The target is cysteine desulfurase from Periweissella, possibly a single domain of it: MAFDKQVQLLGDTDTYSVHPSIKKYSLMDTGFIQQNSGAYQLMRQLEPNKAFNASFKLKIVFAQDLSGFKMKTVNALGNTVINIFTHKNSEVLTQQFHFYIQELVDREILVKD

The starting antibody Fv, with each chain numbered sequentially (H: heavy, L: light, target residues unprefixed), is: VH: QVQLQESGPGLVKPSETLSLTCTVSGFSVGKYRNHWVRQAPGKGLEWLGVIGFYGWTSYNTPFTSRLTISVDTSKNQFSLKLSSVTAADTAVYYCARQDYSGLDHWGQGTLVTVSS VL: EIVLTQSPDFQSVTPKEKVTITCRASQSVSFFLHWYQQKPDQSPKLLIKHASTLLSGIPSRFSGSGSGTDFTLTINSLEAEDAATYYCQQDKNIPFTFGQGTKLEIK

This is the structural model for those sequences.
């Protein structure tokens, strides 16, 4: 999957872009972990009353040079994209998504368009 | 209203641990990245390290084995411990706040002398 | 580690003259270059962030420019209270680094 400067989740009305002032250490201190490829990955659970491994997840991956990112909401195994906006539990799922995304916006990693 | 104030002993014996505390007011210590910077007499500024969100820390390369930075959110303080000091560690020590980019507020600095 | 090299190390200047201080980075820091003023026996004071953004309360005679590796601090009409040491600093990468300083004295 290619990295993009601007991303919209399946079912979302909002679009998010790479913040122009993004820094690598900002990713590290918000919980991103550098992968063997050099990319930076964040995984967060979307179902607060479940164990991490059993929860739907937010997955965000930045290119090593921070030129772009990918973002998706996935099932517990991470292999299937979930539309959190139309899901029967969308209130909880979208609330958790917005909580995490707002932290990334506040810390100048993403911009909400 | 934003203030940072260093405190700690001004004299430390060689081989002992230098310990300083920065007390902050006008902001919550956990909501900003906070730094320690020092300046040897007559010399330039040297960055020591940062404590950021969720207790994440990073230290300048020469200090990675000797430096610990910690935070106490209940007291609105963050602290520095530098072990195994020598005369080369004699300096004015500053705490400073990072407002996303740049160190926008600094403490007054405290001189620490390492001497027998 | 990104090394910042300032020029000159020292300059003796007459009031009302224009002063230019340069900072060269060993690799690109984009716009993440900041300028500080330190008067004798005082803490450093942030003057300019992101190469060119003046902080509130800083006189308009101060300005900054540049990006990437080459940056300039300018004082357009020097005043006596501007006698100080000036540092550039980058926060693009850890470790954060400072230039060696430029000391301005009044003639």
């Amino acid at each position: 999957m290619a990295f993009d400067k601007q991303v919209q989740l399946l079912g979302d009305t909002d679009t998010y872009s790479v913040h122009p002032s993004i820094k690598k250490y900002s990713l590290m201190d918000t919980g991103f972990i550098q992968q063997n490829s050099g990319a930076y990955q964040l995984m967060r659970q979307l179902e607060p009353n479940k164990a991490f491994n059993a929860s739907f997840k937010l997955k965000i991956v930045f290119a090593q040079d921070l030129s772009g990112f990918k973002m998706k909401t996935v099932n517990a195994l991470g292999n299937t994209v979930i539309n959190i906006f139309t899901h029967k539990n969308s209130e909880v799922l979208t609330q958790q998504f917005h909580f995490y995304i707002q932290e990334l916006v506040d810390r100048e990693i993403l911009v909400k368009d | 209203q934003v203030q940072l104030q260093e405190s700690g002993p001004g004299l430390v014996k060689p081989s002992e641990t230098l310990s300083l505390t920065c007390t902050v007011s006008g902001f919550s210590v956990g909501k900003y990245r906070n730094h320690w910077v020092r300046q040897a007499p007559g010399k330039g500024l040297e960055w020591l390290g940062v404590i950021g969100f969720y207790g994440w820390t990073s230290y300048n390369t020469p200090f990675t084995s000797r430096l610990t930075i910690s935070v106490d959110t209940s007291k609105n303080q963050f602290s520095l411990k530098l072990s195994s000091v020598t005369a080369a560690d004699t300096a004015v020590y500053y705490c400073a706040r990072q407002d996303y980019s740049g160190l926008d507020h600094w403490g007054q600095g405290t001189l620490v002398t390492v001497s027998s | 580690e990104i090394v910042l090299t300032q020029s000159p190390d020292f300059q003796s200047v007459t009031p009302k003259e224009k002063v230019t201080i340069t900072c060269r980075a060993s690799q690109s820091v984009s716009f993440f270059l900041h300028w500080y003023q330190q008067k004798p026996d005082q803490s450093p004071k942030l003057l300019i962030k992101h190469a060119s953004t003046l902080l509130s309360g800083i006189p308009s005679r101060f300005s900054g420019s540049g990006s990437g590796t080459d940056f300039t601090l300018t004082i357009n009409s020097l005043e006596a209270e501007d006698a100080a040491t000036y540092y550039c600093q980058q926060d693009k990468n850890i470790p954060f680094t400072f230039g060696q300083g430029t000391k301005l004295e009044i003639k």

All structures and binding outcomes here come from computation, not measurement.

Q: H:R33 in CDR-H1 rests against Y25, hydrogen-bonds to S26 and salt-bridges D29, while H:F53 in CDR-H2 touches D29 and R107. Do H:R33Y and H:F53Y together strengthen or weaken the predicted complex?

A: They weaken it, and the starting design remains the current lead. No reliable pose emerges, but losing the charge pair with D29 is a plausible cause.

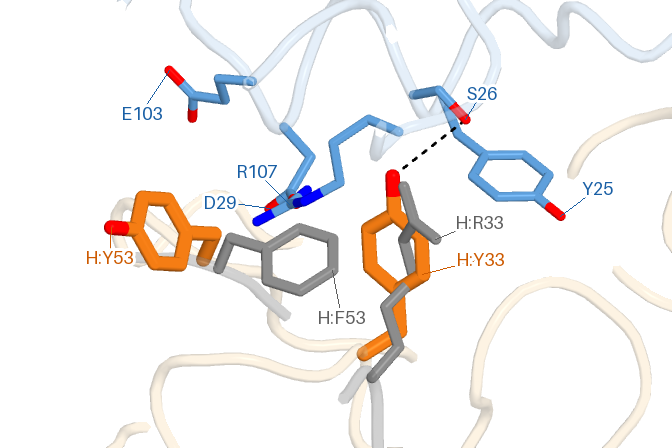
H:R33Y and H:F53Y are shown with old side chains gray, new ones orange, and target residues including Y25, S26, D29 and R107 blue. The close-ups each come from a single predicted structure, whose polar contacts are dashed; the text follows the consensus of the predictions, so the two can differ.

Q: L:D91 in CDR-L3 salt-bridges K23 and makes a backbone hydrogen bond to Y25. Does L:D91F improve predicted recognition?

A: No, recognition worsens. The mutant's placement is uncertain, but phenylalanine cannot balance the charge on K23, which probably matters.

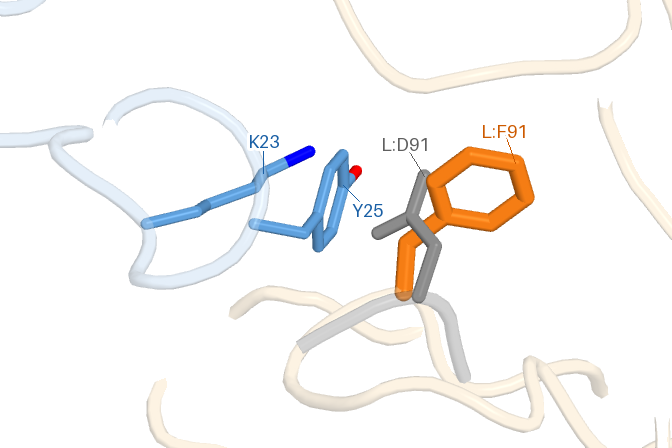
L:D91F is overlaid on the earlier pose beside K23 and Y25.

Q: L:F96 in CDR-L3 lies against Y25, as does H:R33. Does combining H:R33Y with L:F96V reduce predicted affinity?

A: Yes, it does. Without a dependable pose, the lost D29 salt bridge and thinner packing around Y25 are both only suspects.

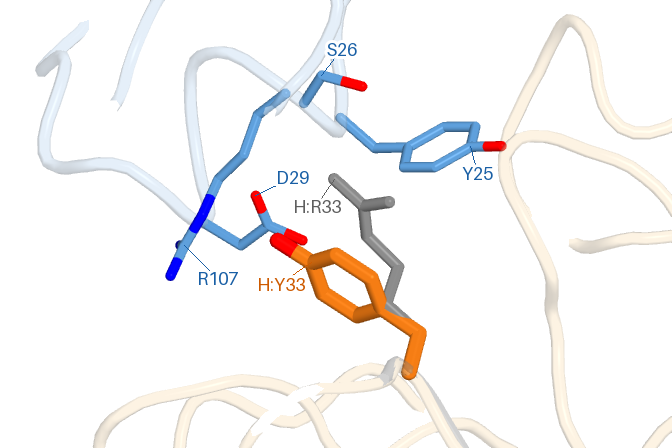
H:R33Y is overlaid on the earlier pose near Y25, S26, D29 and R107.

Q: H:Y100 in CDR-H3 makes a backbone hydrogen bond to K23 and touches R107 and E108, while H:F53 meets D29 and R107. How does the H:F53Y, H:Y100N mutant compare with the current lead in predicted affinity?

A: It far outperforms the lead and replaces it. H:Y53 adds contact with T30, and H:N100 keeps the old contacts while hydrogen-bonding to the backbone of D106. The short amide may suit this helix end better than a ring, though neither mutation is tested alone.

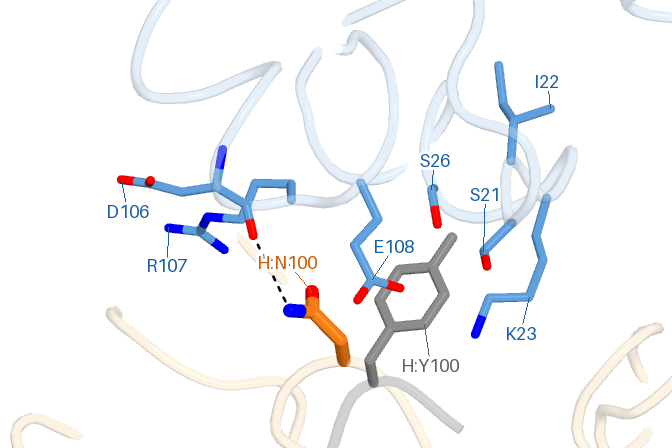
H:Y100N appears with K23, D106, R107 and E108.

Q: H:Y54 in CDR-H2 touches T30 and hydrogen-bonds to E103, and H:S101 in CDR-H3 hydrogen-bonds to K23. Do H:Y54F and H:S101R strengthen or weaken the modelled complex?

A: They weaken it greatly. The binder sits differently, with H:F54 against K112 and H:R101 pairing with E103 close to the like-charged R44. Removing the hydroxyls, or bringing a positive charge toward K23, may disfavor the original arrangement.

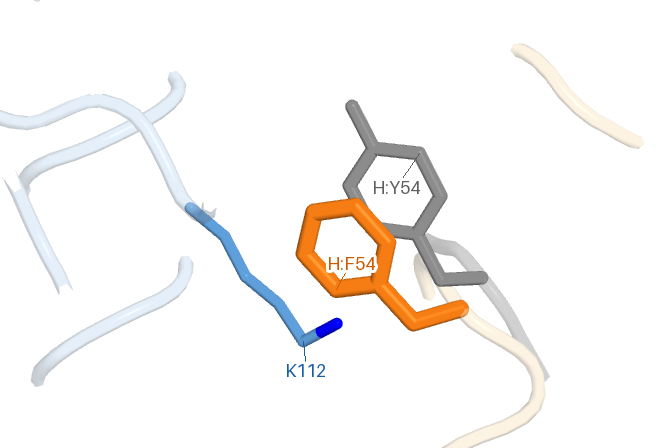
H:Y54F appears near K112, with the old binder overlaid on the new pose.

Q: H:Y53 touches D29, T30 and R107, while L:N93 in CDR-L3 has no consistent target contact. Do H:Y53F and L:N93D improve predicted recognition?

A: Yes, and this mutant becomes the current lead. H:F53 gives up T30 and L:D93 finds no steady partner, so the contacts do not explain the gain.

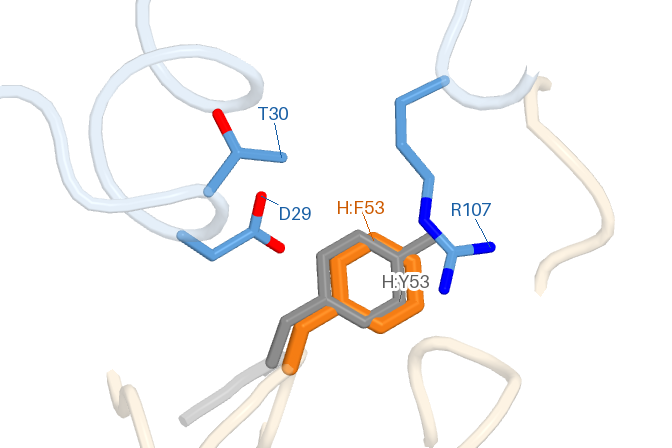
H:Y53F is shown with D29, T30 and R107.

Q: H:R33 engages Y25, S26 and D29, and H:Y54 hydrogen-bonds to E103. Do H:R33F and H:Y54R reduce computed affinity?

A: Yes, it falls. H:F33 touches Y25, D29 and R107 but loses the arginine's polar bonds. H:R54 touches T30 and salt-bridges E103, yet approaches R44. The lost bonds or this repulsion may outweigh the additions, including new contacts from H:F53 and H:W56.

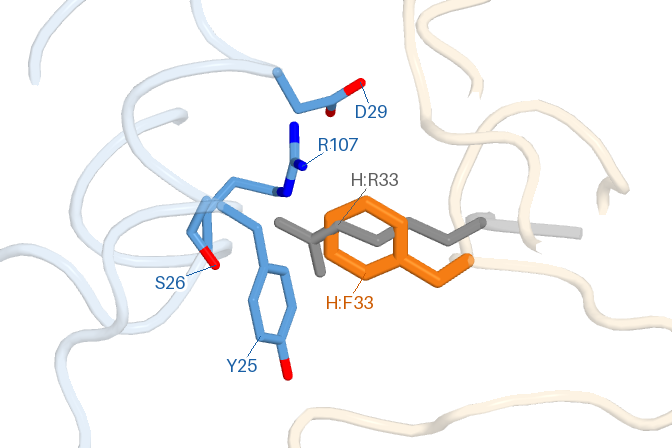
H:R33F is shown with Y25, S26, D29 and R107.

Q: H:G52 in CDR-H2 grazes D29, and L:I94 in CDR-L3 leans on Y25. How does the H:G52L, L:I94V mutant compare in predicted affinity?

A: It falls far short of the current lead and cannot be placed reliably. Leucine may not fit where glycine sits, although the valine could also contribute.

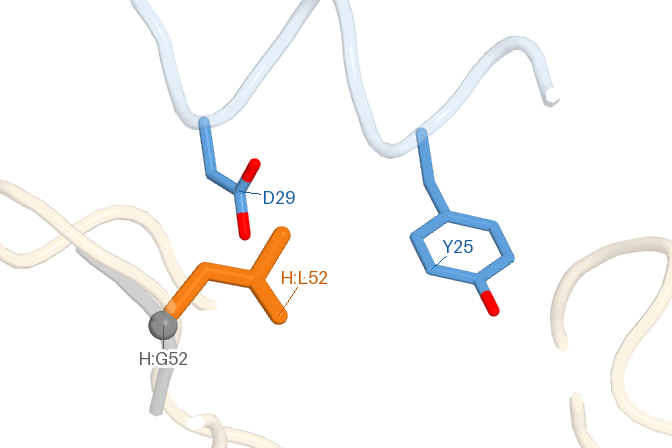
H:G52L is overlaid on the earlier pose near Y25 and D29.

Q: L:F32 in CDR-L1 lies against the target loop at S21 and K23. Does L:F32E strengthen or weaken the predicted complex?

A: It strengthens it and is carried forward. Glutamate keeps the packing, hydrogen-bonds to S21 and salt-bridges K23, while H:F53 gains a backbone hydrogen bond to D29. A carboxylate likely complements this polar, positive patch better than a nonpolar ring.

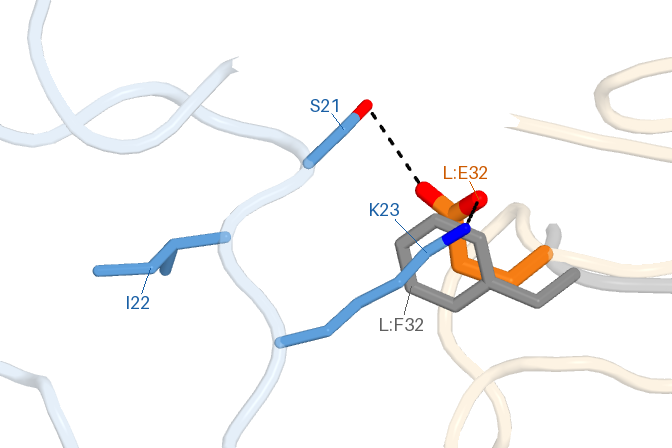
L:F32E appears beside S21, I22 and K23.

Q: H:W56 in CDR-H2 covers Y25, M28 and D29, and L:E32 bonds to S21 and K23. Do H:W56R and L:E32F improve modelled recognition?

A: No, it worsens sharply. H:R56 salt-bridges D29 but leaves Y25, L:F32 offers only packing, and H:F53 loses its backbone bond. Undoing the glutamate probably costs something, and losing the broad tryptophan ring may add to it.

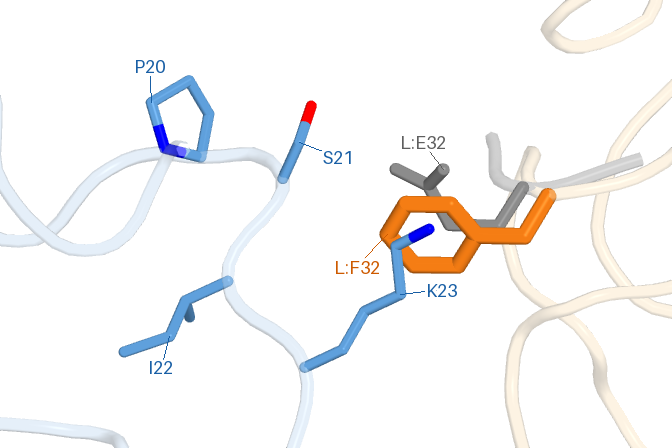
L:E32F appears beside P20, S21, I22 and K23.

Q: H:F53 spans D29 and R107, with a backbone hydrogen bond to D29. Does H:F53L reduce predicted affinity?

A: Yes, it does. Leucine holds D29 but loses R107, and neighboring H:Y54 trades its E103 hydrogen bond for contact with D29, T30 and G31. The ring's reach seems useful here.

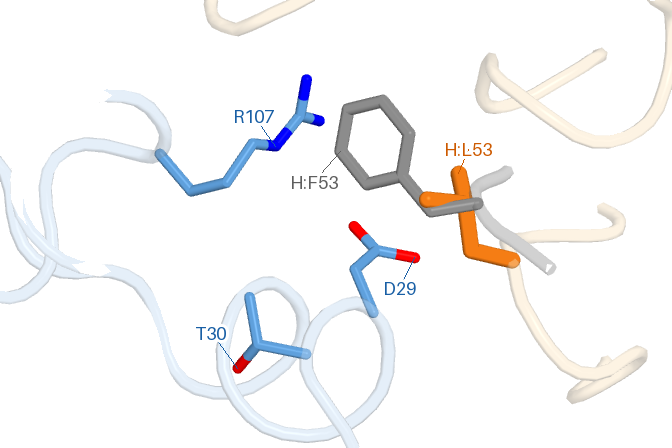
H:F53L is shown with D29, T30 and R107.

Q: H:F53V puts a small, branched side chain at the same site by D29 and R107. How does its computed affinity compare?

A: It falls short of the current lead. The R107 contact and the bond from H:Y54 to E103 vanish again, and a new hydrogen bond from H:W56 to D29 apparently cannot compensate.

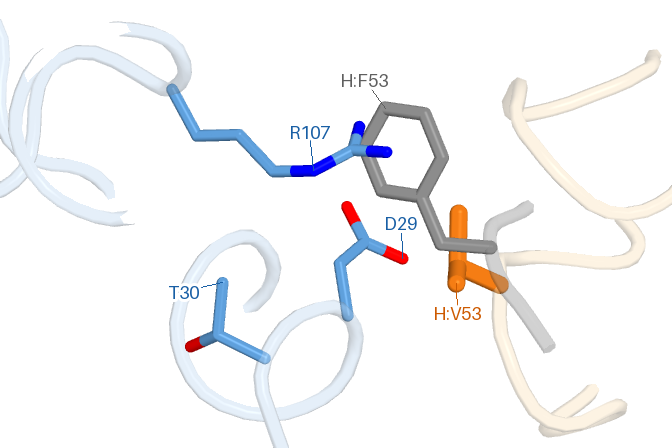
H:F53V is shown with D29, T30 and R107.

Q: The ring of L:F96 rests on Y25. Does L:F96M strengthen or weaken the modelled complex?

A: It does neither appreciably, so the current lead keeps phenylalanine. Methionine also meets Y25, suggesting that nonpolar bulk suffices without a ring.

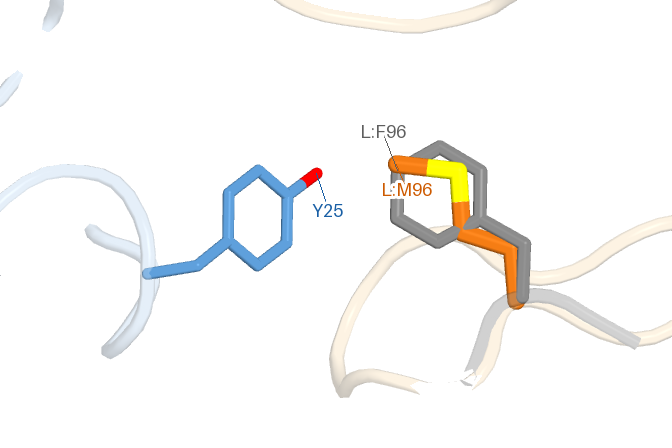
L:F96M appears next to Y25.

Q: H:Q98 in CDR-H3 hydrogen-bonds to Y25, and H:R33 bonds to S26 and D29. Do H:R33Y and H:Q98S improve predicted recognition?

A: No, it worsens. H:Y33 touches Y25 and D29 and hydrogen-bonds to R107, H:S98 has no stable contact, and H:N100 switches from the backbone of D106 to that of R107. A poorer polar grip on the Y25 helix is the likely cost.

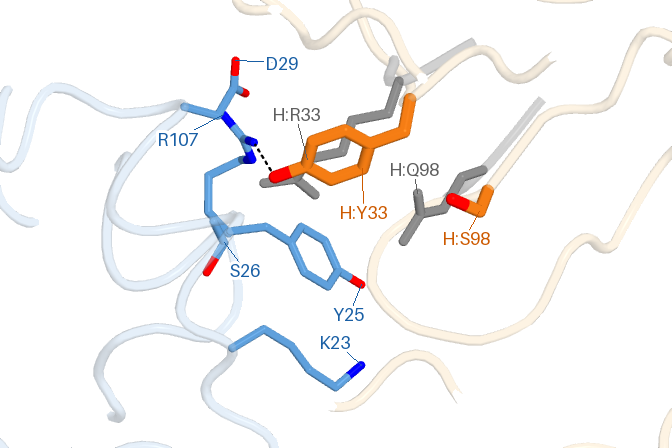
H:R33Y and H:Q98S appear with K23, Y25, S26, D29 and R107.

Q: L:I94 sits against Y25. Does L:I94T, which introduces a smaller, polar side chain, reduce expected affinity?

A: No, it leaves it about as it is, and the current lead keeps isoleucine. Threonine still touches Y25, so this contact seems not to need a fully nonpolar side chain.

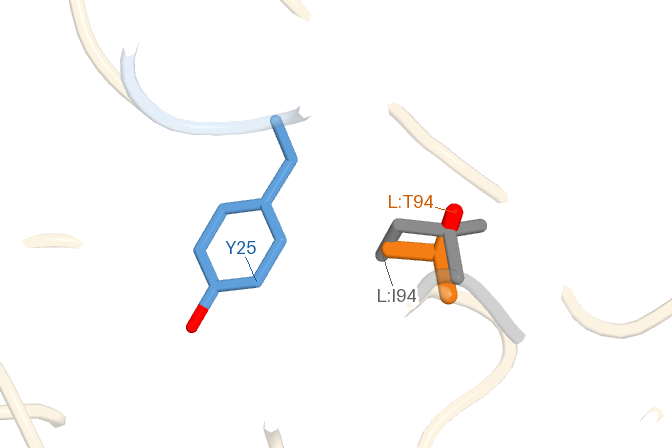
L:I94T appears next to Y25.

Q: H:F53 contacts D29 and R107, while L:K92 in CDR-L3 only brushes I22, K23 and Y25. How does the H:F53E, L:K92R mutant compare in predicted affinity?

A: It trails the current lead. L:R92 stays peripheral. H:E53 and H:D99 salt-bridge R107, but the glutamate lies near acidic D29 and E103, and R107 is now close to H:R33. These repulsions may outweigh the new pairing.

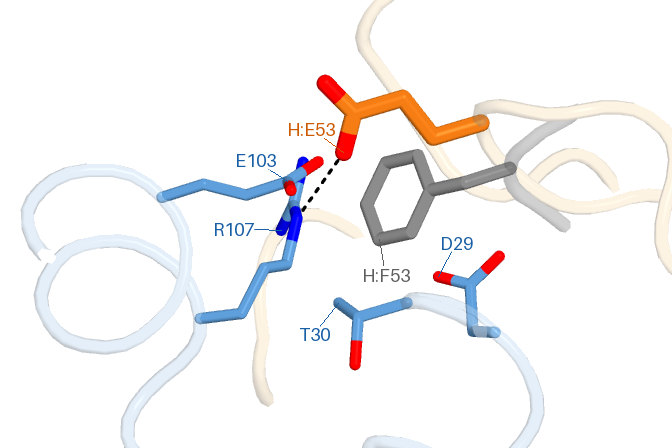
H:F53E is shown with D29, T30, E103 and R107.

Q: With H:F53 against D29 and R107, and L:E32 bonded to S21 and K23, do H:F53D and L:E32D strengthen or weaken the modelled complex?

A: They weaken it. H:D53 pairs with R107 but sits beside like-charged D29, while the shorter L:D32 keeps K23 and loses S21. Either change could be responsible.

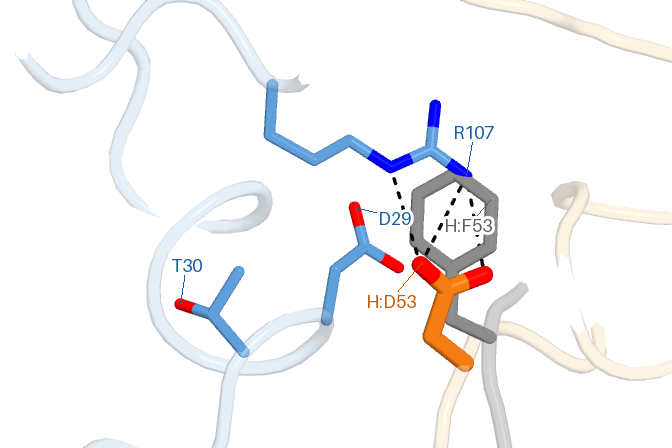
H:F53D is shown with D29, T30 and R107.

Q: H:R33 touches Y25 and bonds to S26 and D29, while H:W56 covers Y25, M28 and D29. Do H:R33K and H:W56I improve predicted recognition?

A: No, it worsens greatly. H:K33 keeps both polar bonds, but H:I56 reaches only D29. Lost packing on Y25 and M28 is a plausible cause, though lysine may also be an imperfect substitute for arginine.

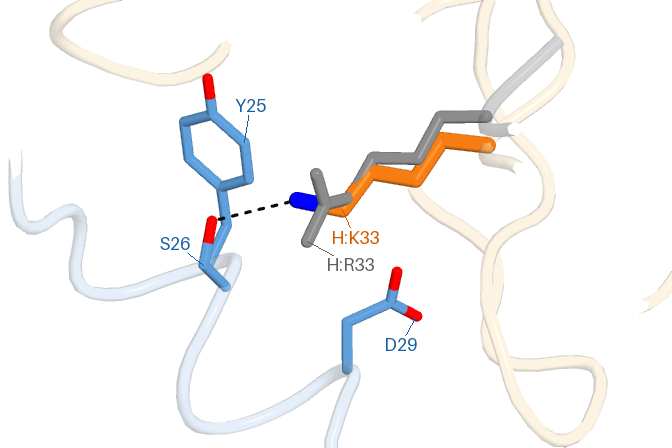
H:R33K appears with Y25, S26 and D29.

The best design overall carries H:Y100N, L:F32E and L:N93D, and is predicted to bind far better than the start, with a confidently modelled interface: VH: QVQLQESGPGLVKPSETLSLTCTVSGFSVGKYRNHWVRQAPGKGLEWLGVIGFYGWTSYNTPFTSRLTISVDTSKNQFSLKLSSVTAADTAVYYCARQDNSGLDHWGQGTLVTVSS VL: EIVLTQSPDFQSVTPKEKVTITCRASQSVSFELHWYQQKPDQSPKLLIKHASTLLSGIPSRFSGSGSGTDFTLTINSLEAEDAATYYCQQDKDIPFTFGQGTKLEIK

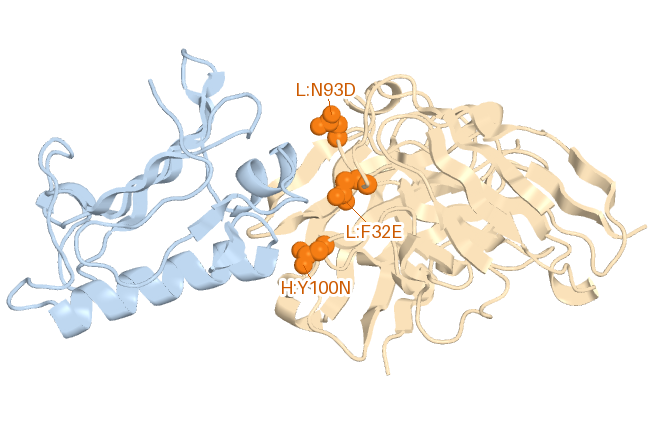
The whole final complex shows the target pale blue, the binder pale orange, and the side chains that differ from the start as orange spheres.

The predictions favor a binder that meets K23 with acidic and polar groups: L:D91, H:S101 and L:E32, which is long enough to reach S21 too. Along the helix from Y25 to D29, they favor H:R33 and H:Q98 for polar bonds and the broad ring of H:W56 for packing, although these positions change only alongside other mutations. L:I94 and L:F96 complete the packing on Y25 and tolerate threonine and methionine, respectively. Toward the other helix, the preferred set is aromatic H:F53 spanning D29 and R107, H:Y54 bonding to E103, and H:N100 bonding to the backbone of D106.

The predictions argue against a nonpolar ring at L:D91 or L:E32, and against aliphatic or, less certainly, acidic replacements for H:F53. Paired mutations also caution against aromatics at H:R33, bulk at H:G52, and arginine at H:Y54, H:W56 or H:S101. A new salt bridge is not expected to be enough when it sacrifices packing or brings like charges together.